The site on the ribonuclease P protein component posed a mixed chemical problem: an exposed hydrophobic patch lay among lysines and arginines, so a binder had to cover a greasy surface while accommodating the positive charge around it. All structures and outcomes here were computed, and none was measured at the bench.

Target sequence: MSNTVPTTPNARFTKEQRLLTPTAFREVFDAPERKLHQSHLMAFVRTNTHEQPRVGMAITKRKVPTAVTRNLIKRQIREQFRVKAFSLENKDVVFIIKNSVKGLSNKELKTEINNIFKKIEKK

Starting nanobody: QLQLVESGGGLVQAGGSMRLSCAASGSSDLDIYGWHRQAPGKQRELVAAILDDFTAYDDSVKGRFTISRDNTKNTVYLQMNSLKVEDTAVYYCARDDFGGSYTYDYWGQGTQVTVSS

The predicted pose of the binder on its target:
Amino acid sequence: MSNTVPTTPNARFTKEQRLLTPTAFREVFDAPERKLHQSHLMAFVRTNTHEQPRVGMAITKRKVPTAVTRNLIKRQIREQFRVKAFSLENKDVVFIIKNSVKGLSNKELKTEINNIFKKIEKK
Amino acid sequence: QLQLVESGGGLVQAGGSMRLSCAASGSSDLDIYGWHRQAPGKQRELVAAILDDFTAYDDSVKGRFTISRDNTKNTVYLQMNSLKVEDTAVYYCARDDFGGSYTYDYWGQGTQVTVSS
């Protein structure tokens, strides 16, 4: 007899889905399973034991000097994560800005984030 | 050609402090630096990592160790306070330039830290 869990996913972004502590980030940085590159962004990816996906962001003032731009990047990552969380399984994903985003349009930013998530999504 | 040179290790009594330095030549500002340690008979483990002003620590050292970076000197530091005998290990500086598939493509030769009771 199968024990089915309801399939109505909540698109909310919960505290449990955030990588909030330096220790949690350390676990992903210590042994990532994948490094997923775009032109300006990248992500470290590791399977977790928390039975849900989690996302973290290492967006530094040196790579992204203005708070407005840092907040824009964070919002785009959180929004796409929220929508795609159902398909991300139990992965920890840490986004990193590897190159300056000066002159990067909102559309290009969304595309880079989307491309990273698509490589993680269950197919 | 990237080289990493650690210094600052040695003998210290429990409860003491020590600062390790990692001088990087040919460096890039796009990299993660990590301090790792390997105790006798144990696997090498990441102790602390730094990317620009973002830092991450292992639970066993949080609150006691501080990683920092001086970009003008191209040097990464590990300040170790309240040292314990179990912190005895060879400490390695390592760097990941994001180019490879694996973390930490470049390693120093290590510096011994010995904590006596």

Residues were numbered sequentially along each chain, not by an antibody scheme. Initially, the binder's Phe54 (CDR2) and Phe98 (CDR3) covered hydrophobic residues, while its Asp29, Asp52, Asp58 and Asp96 formed salt bridges. Each step applied swaps to the template, meaning the best design so far, and only improvements were carried forward.

Step 1. With T103W applied, contact with the target was predicted to weaken. The binder's Thr103 had rested against target Pro32, and the variant could not be placed reliably. The indole may have been too bulky there.

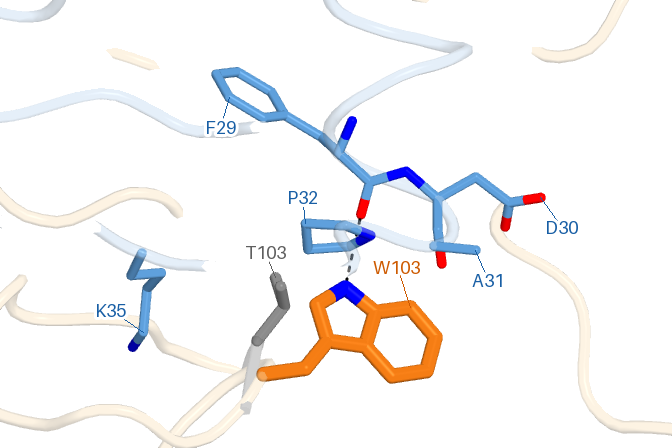
T103W near target Pro32 and Lys35, with the old side chain gray, the new one orange and target residues blue. These views use one predicted model apiece and draw its polar contacts as dashes; the description keeps to bonds found in a majority of the models.

Step 2. D52E+S101F was computed to be unfavorable. Binder Asp52 had hydrogen-bonded to target Thr60 and paired with Arg62 and Lys63, whereas binder Ser101 only grazed target Lys35. No dependable complex emerged. A longer acid might have fitted that network poorly, but neither swap was isolated.

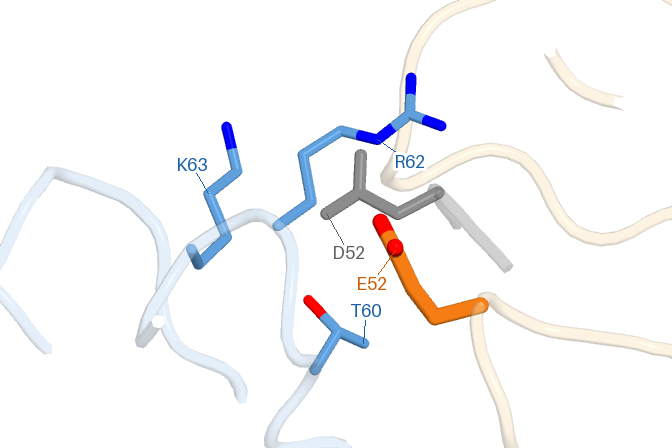
D52E beside target Thr60, Arg62 and Lys63.

Step 3. When F54V was modeled, the complex was destabilized. The binder's ring had lain against target Phe25, Phe29 and Ala58. Valine presumably covered less of this patch, although its placement was uncertain.

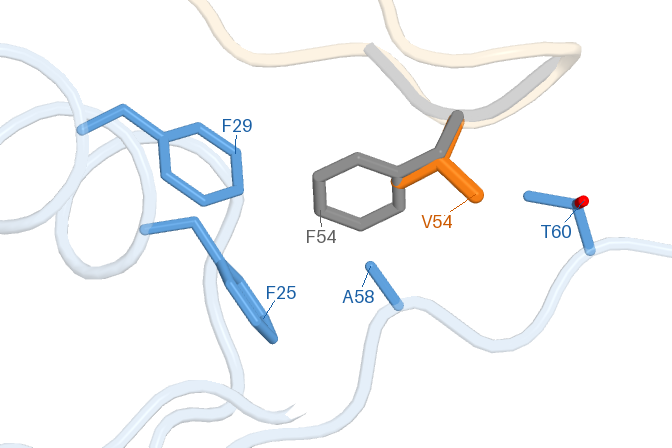
F54V laid onto the template's pose, near target Phe25, Phe29 and Ala58.

Step 4. With G100E, binding was expected to weaken. Binder Gly100 had made a backbone hydrogen bond to target Lys35. Glutamate could in principle do the same, and without a trustworthy pose the loss went unexplained.

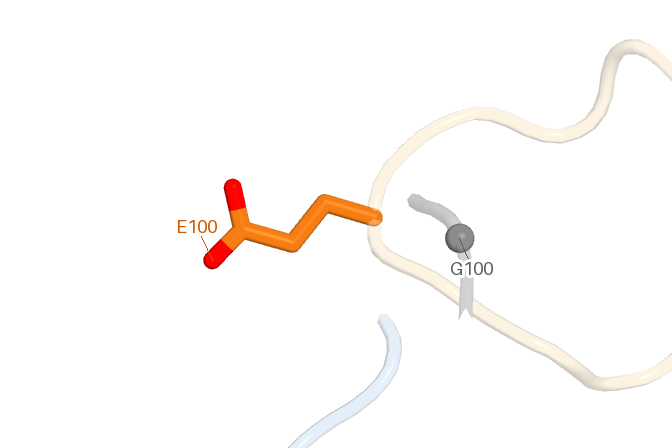
G100E laid onto the template's pose, with no target residue close enough to draw.

Step 5. The prediction for F54I was unfavorable. No clear arrangement replaced the ring's contacts with target Phe25, Phe29 and Ala58. Hydrophobicity alone seemed insufficient in this template, since both branched side chains had fared worse than the flat ring.

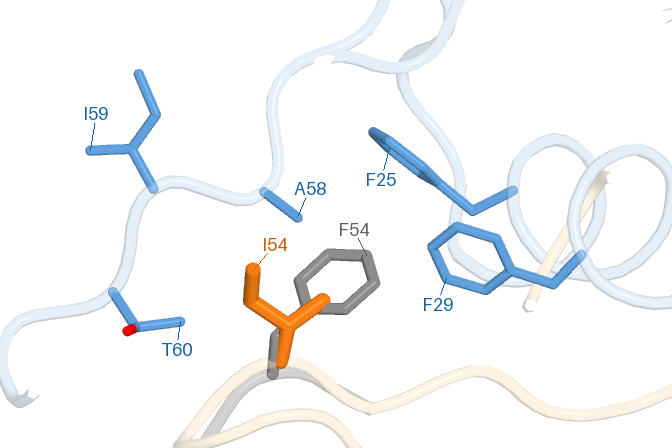
F54I overlaid on the template's pose, near target Phe25, Phe29 and Ala58.

Step 6. When D29T+G100Y was modeled, the complex was destabilized. Binder Asp29 had formed a salt bridge with target Arg62, which threonine cannot do, and tyrosine added bulk where the binder's backbone met target Lys35. The pose was unresolved, and either swap could have been responsible.

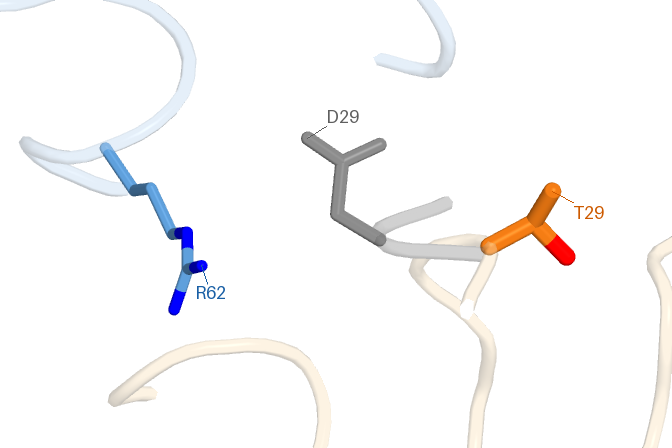
D29T beside target Arg62.

Step 7. With F98L+Y102R, contact was predicted to strengthen, and this became the template. Binder Leu98 still touched target Met42 and Phe44, giving up phenylalanine's Ile96 contact and backbone hydrogen bond to His37. Binder Arg102 kept the backbone bond to target Lys35, and binder Asp97 gained one. CDR3 may have settled better against that strand, though the credit belonged to the pair.

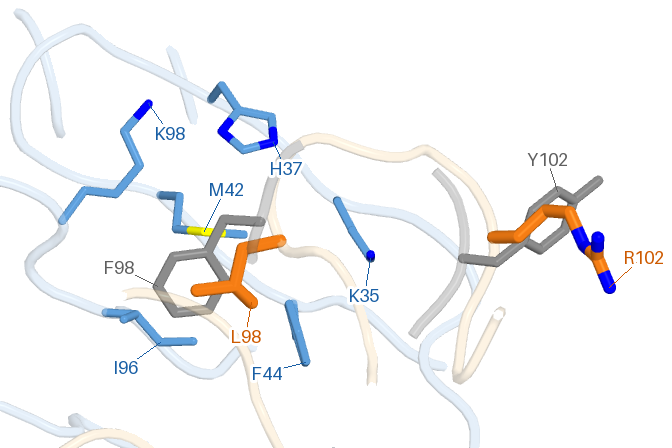
F98L+Y102R with target Lys35, His37, Met42, Phe44 and Ile96.

Step 8. L98F+T103G came out strongly unfavorable in the calculation. It replaced the leucine on target Met42 and Phe44 and removed the side chain on target Pro32, leaving no credible pose. Glycine may also have loosened the loop.

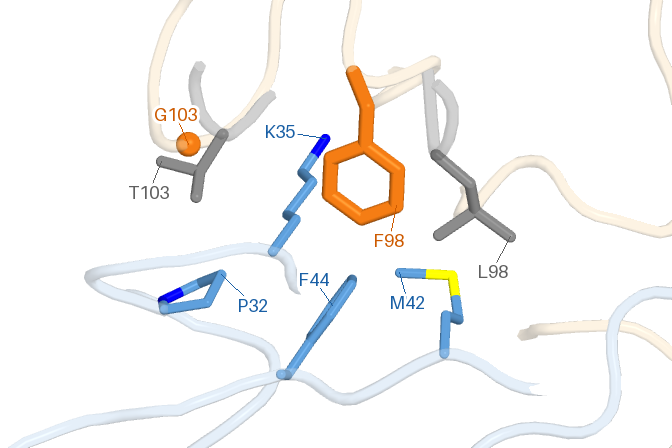
L98F+T103G laid onto the template's pose, near target Pro32, Met42 and Phe44.

Step 9. When F54V+L98F was modeled, the complex was greatly destabilized. Both hydrophobic contacts were altered at once, one at target Phe25, Phe29 and Ala58, the other at Met42 and Phe44. The binder had no reliable placement, so the costs could not be separated.

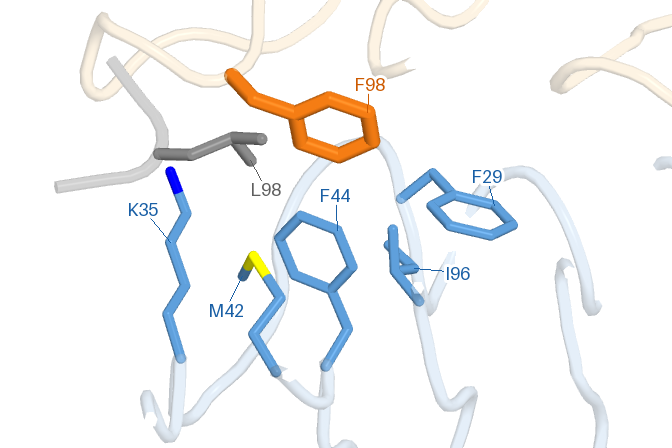
L98F near target Met42, Phe44 and Ile96.

Step 10. With F54V+G99K, binding was expected to persist about unchanged, and the template stayed. Binder Val54 reached only target Ala58, while Lys99, like the glycine before it, brushed target His37. Binder Asp97 lost its bond to target Lys35, and binder Arg69 approached the like-charged target Arg62. These contacts did not explain the tolerance, but the ring was evidently dispensable in this combination.

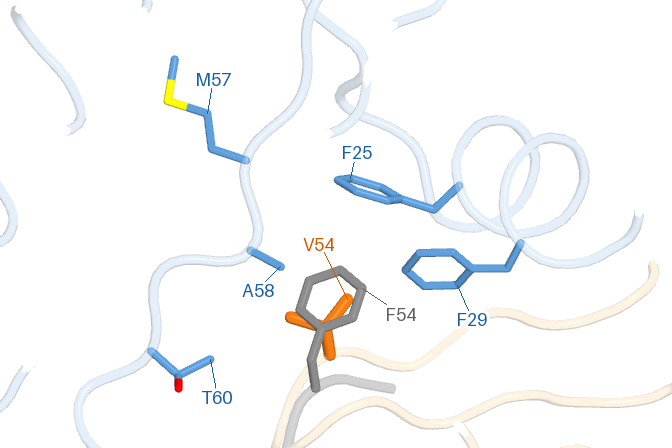
F54V facing target Phe25, Phe29 and Ala58.

Step 11. S101P+Y104W was computed to be favorable and was carried forward. Binder Tyr104 had scarcely reached target Phe29 and Asp30, whereas tryptophan hydrogen-bonded to their backbone. Binder Pro101, like serine, only skimmed target Lys35. The new bonds were a plausible cause, though proline might also have stiffened the loop.

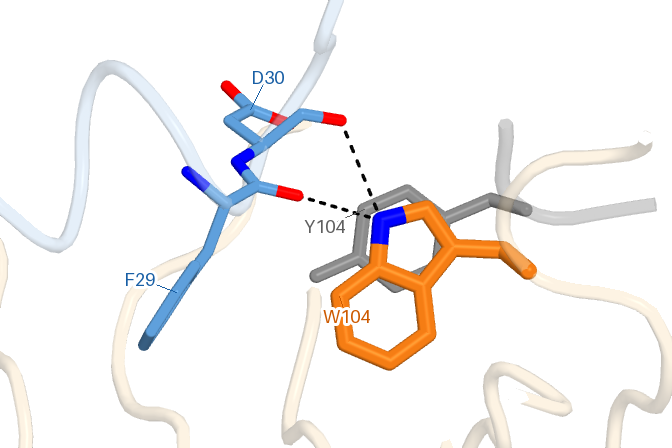
Y104W beside target Phe29 and Asp30.

Step 12. When G99E+G100E was modeled, the complex was stabilized, and both swaps were kept. Where glycine had grazed target His37, binder Glu99 formed a salt bridge with target Lys98. Binder Glu100 retained the backbone bond to target Lys35, while binder Leu46 and Trp104 lost contacts with target Phe29. Since G100E alone had hurt the starting design, its partner or the remodeled loop probably made the difference.

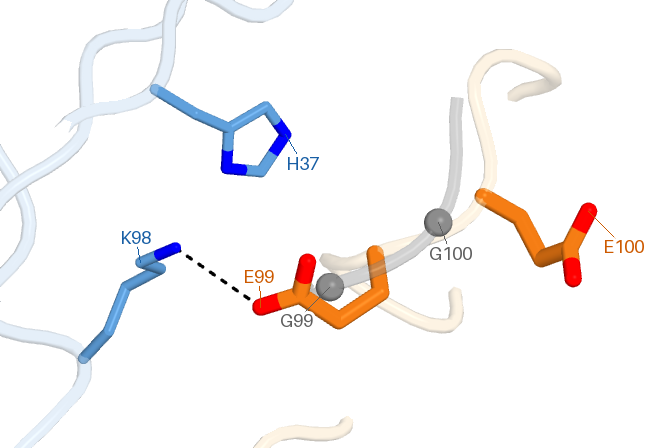
G99E+G100E near target His37 and Lys98.

Step 13. With I32L, predicted binding held about level, and the swap was not adopted. Either isomer sat against target Phe29 and Phe44. Binder Leu46 and Trp104 regained contact with target Phe29, and binder Glu99 leaned on target Lys98, without a clear benefit.

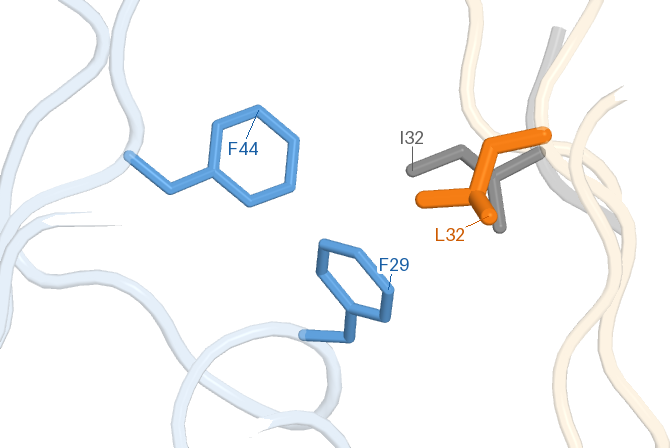
I32L with target Phe29 and Phe44.

Step 14. The prediction for D53N+L98V was unfavorable. Binder Leu98 by now also reached target Ile96, but the shorter valine touched only Met42 and Phe44. Binder Asn53 lost aspartate's faint contact with target Thr60 and Lys61. The binder's Asp52 also lost its salt bridge to target Lys63, and its Ala56 parted from target Phe29. Reduced reach and reduced negative charge were both possible causes.

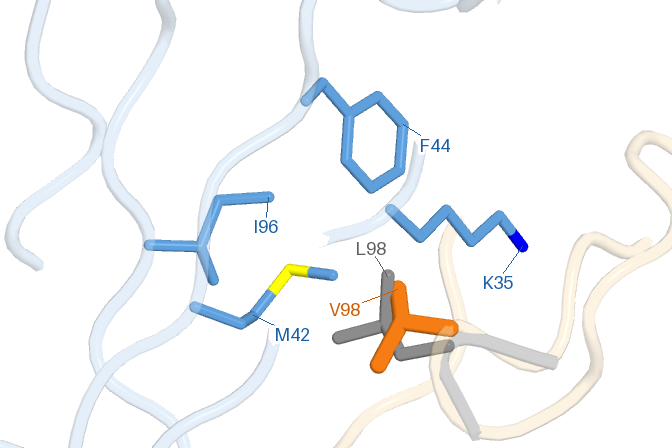
L98V near target Met42, Phe44 and Ile96.

Step 15. When D97N was modeled, the complex was stabilized, giving a new template. The backbone bond to target Lys35 persisted, and binder Leu46 replaced binder Ile32 against target Phe29. The contacts offered no clear reason for the gain; removing a charge may have eased repulsion within a now acidic CDR3.

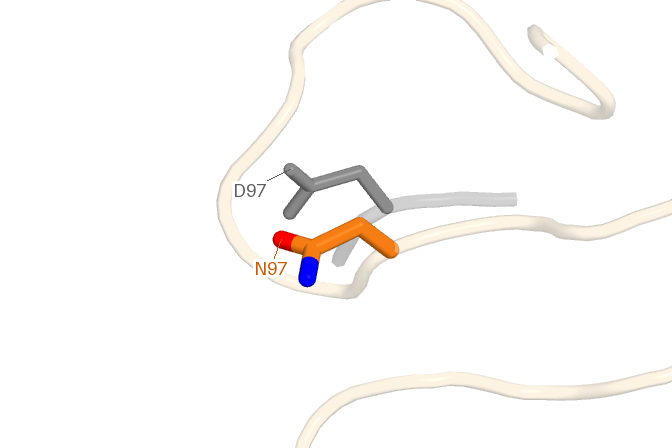
D97N, with no target residue near enough to be shown.

Step 16. With D53Y+D96P, contact was predicted to weaken sharply. In this template, binder Asp53 lay against target Thr60 and Lys61, bonding to the latter's backbone, and binder Asp96 paired with target Lys35. The variant found no convincing pose, perhaps through lost charge, added bulk or a proline-distorted loop.

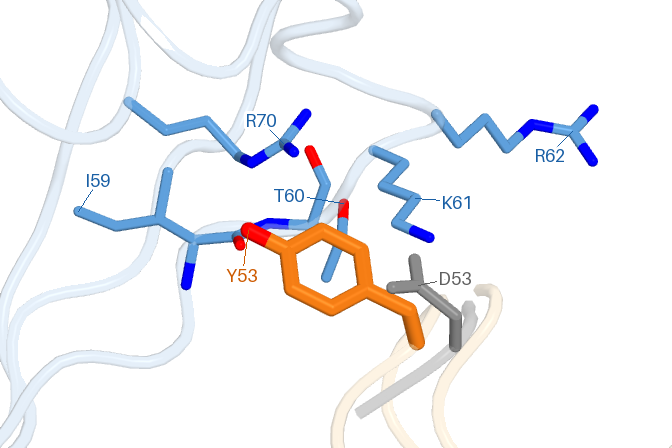
D53Y laid onto the template's pose, near target Thr60, Lys61 and Arg62.

Step 17. L51I+L98F was calculated to be unfavorable. Binder Leu51 had only marginal contacts, whereas isoleucine met target Phe29. Binder Phe98 recovered the backbone bond to target His37 and touched Met42, Ile96 and Lys98, but left Phe44. Binder Trp104 gained a bond to target Phe29, and binder Asp53 stopped packing against target Lys61. The losses may have outweighed the additions.

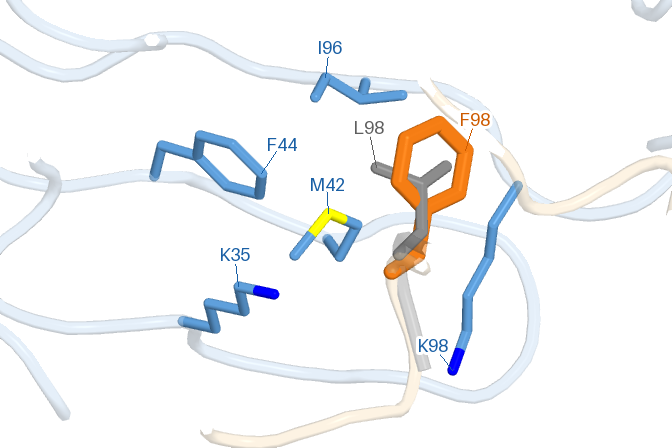
L98F among target Met42, Phe44, Ile96 and Lys98.

Step 18. When W104H was modeled, the complex was severely destabilized. Tryptophan had rested on target Asp30 and hydrogen-bonded to its backbone, while histidine held no lasting contact. Contacts also shifted at binder Asp29, Ile32, Leu46 and Asp53. This single swap suggested that the indole's reach mattered, consistent with tyrosine's earlier marginal contact.

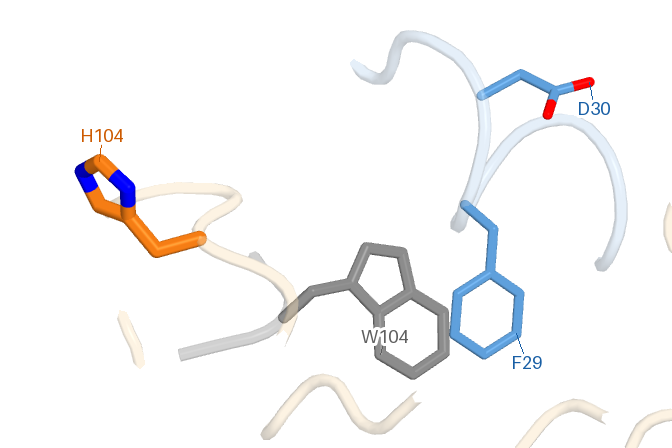
W104H beside target Phe29 and Asp30.

Step 19. With D52L+P101W, binding was expected to weaken greatly. Leucine could not reproduce binder Asp52's hydrogen bond to target Thr60 or its salt bridge to Lys63, and tryptophan added bulk where proline had hardly met target Lys35. No reliable structure was available to divide the blame.

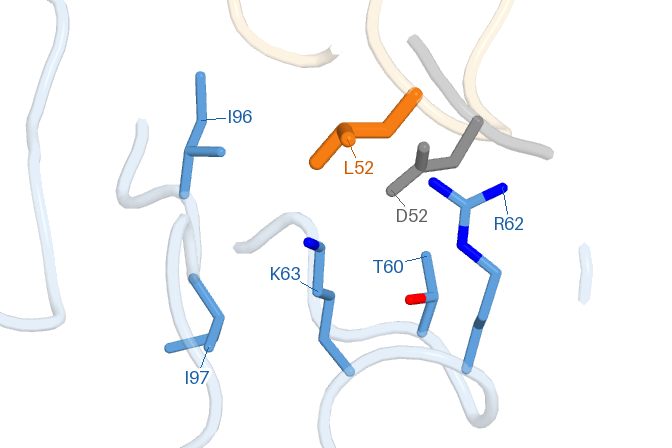
D52L near target Thr60, Arg62 and Lys63.

The best design was the template from step 15, carrying D97N+F98L+G99E+G100E+S101P+Y102R+Y104W, all in CDR3. It was predicted to be far better than the start, with a confidently modeled interface.

Final sequence: QLQLVESGGGLVQAGGSMRLSCAASGSSDLDIYGWHRQAPGKQRELVAAILDDFTAYDDSVKGRFTISRDNTKNTVYLQMNSLKVEDTAVYYCARDNLEEPRTWDYWGQGTQVTVSS

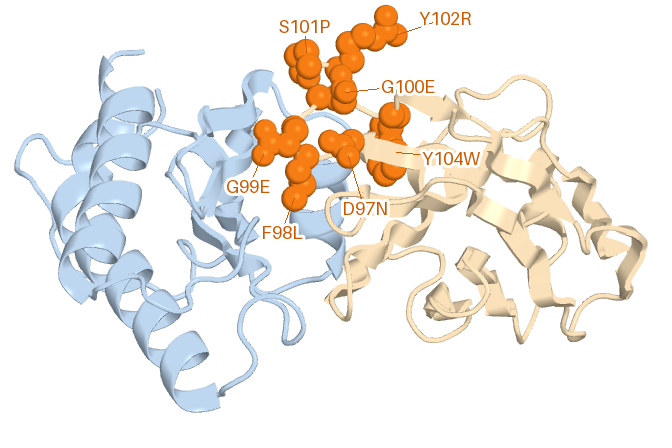
The final complex, with the target pale blue, the binder pale orange and side chains that differ from the start as orange spheres.

Overall, the predictions favored a fitted hydrophobic center with acids around it. At binder position 98, that meant leucine against target Met42, Phe44 and Ile96. Binder Phe54 was the safer cover for target Phe25, Phe29 and Ala58, although valine was tolerated once, and binder position 32 accepted isoleucine or leucine. Tryptophan was strongly preferred to histidine at binder position 104, where it reached the backbone of target Asp30, while the neighboring Thr103 rested on target Pro32.

Around that center, the favored design paired binder Asp52, Asp58, Asp96 and Glu99 with target Lys63, Arg26, Lys35 and Lys98, respectively. Binder positions 97, 100 and 102 held target Lys35 through their backbones, and neutral asparagine was preferred at 97, so more acid was not always better. The predictions argued against shrinking Trp104 or putting tryptophan at 103. Less directly, because those swaps came in pairs, they also argued against replacing the binder's Leu98, trimming its Thr103 to glycine, or disturbing its aspartates at 29, 52, 53 and 96.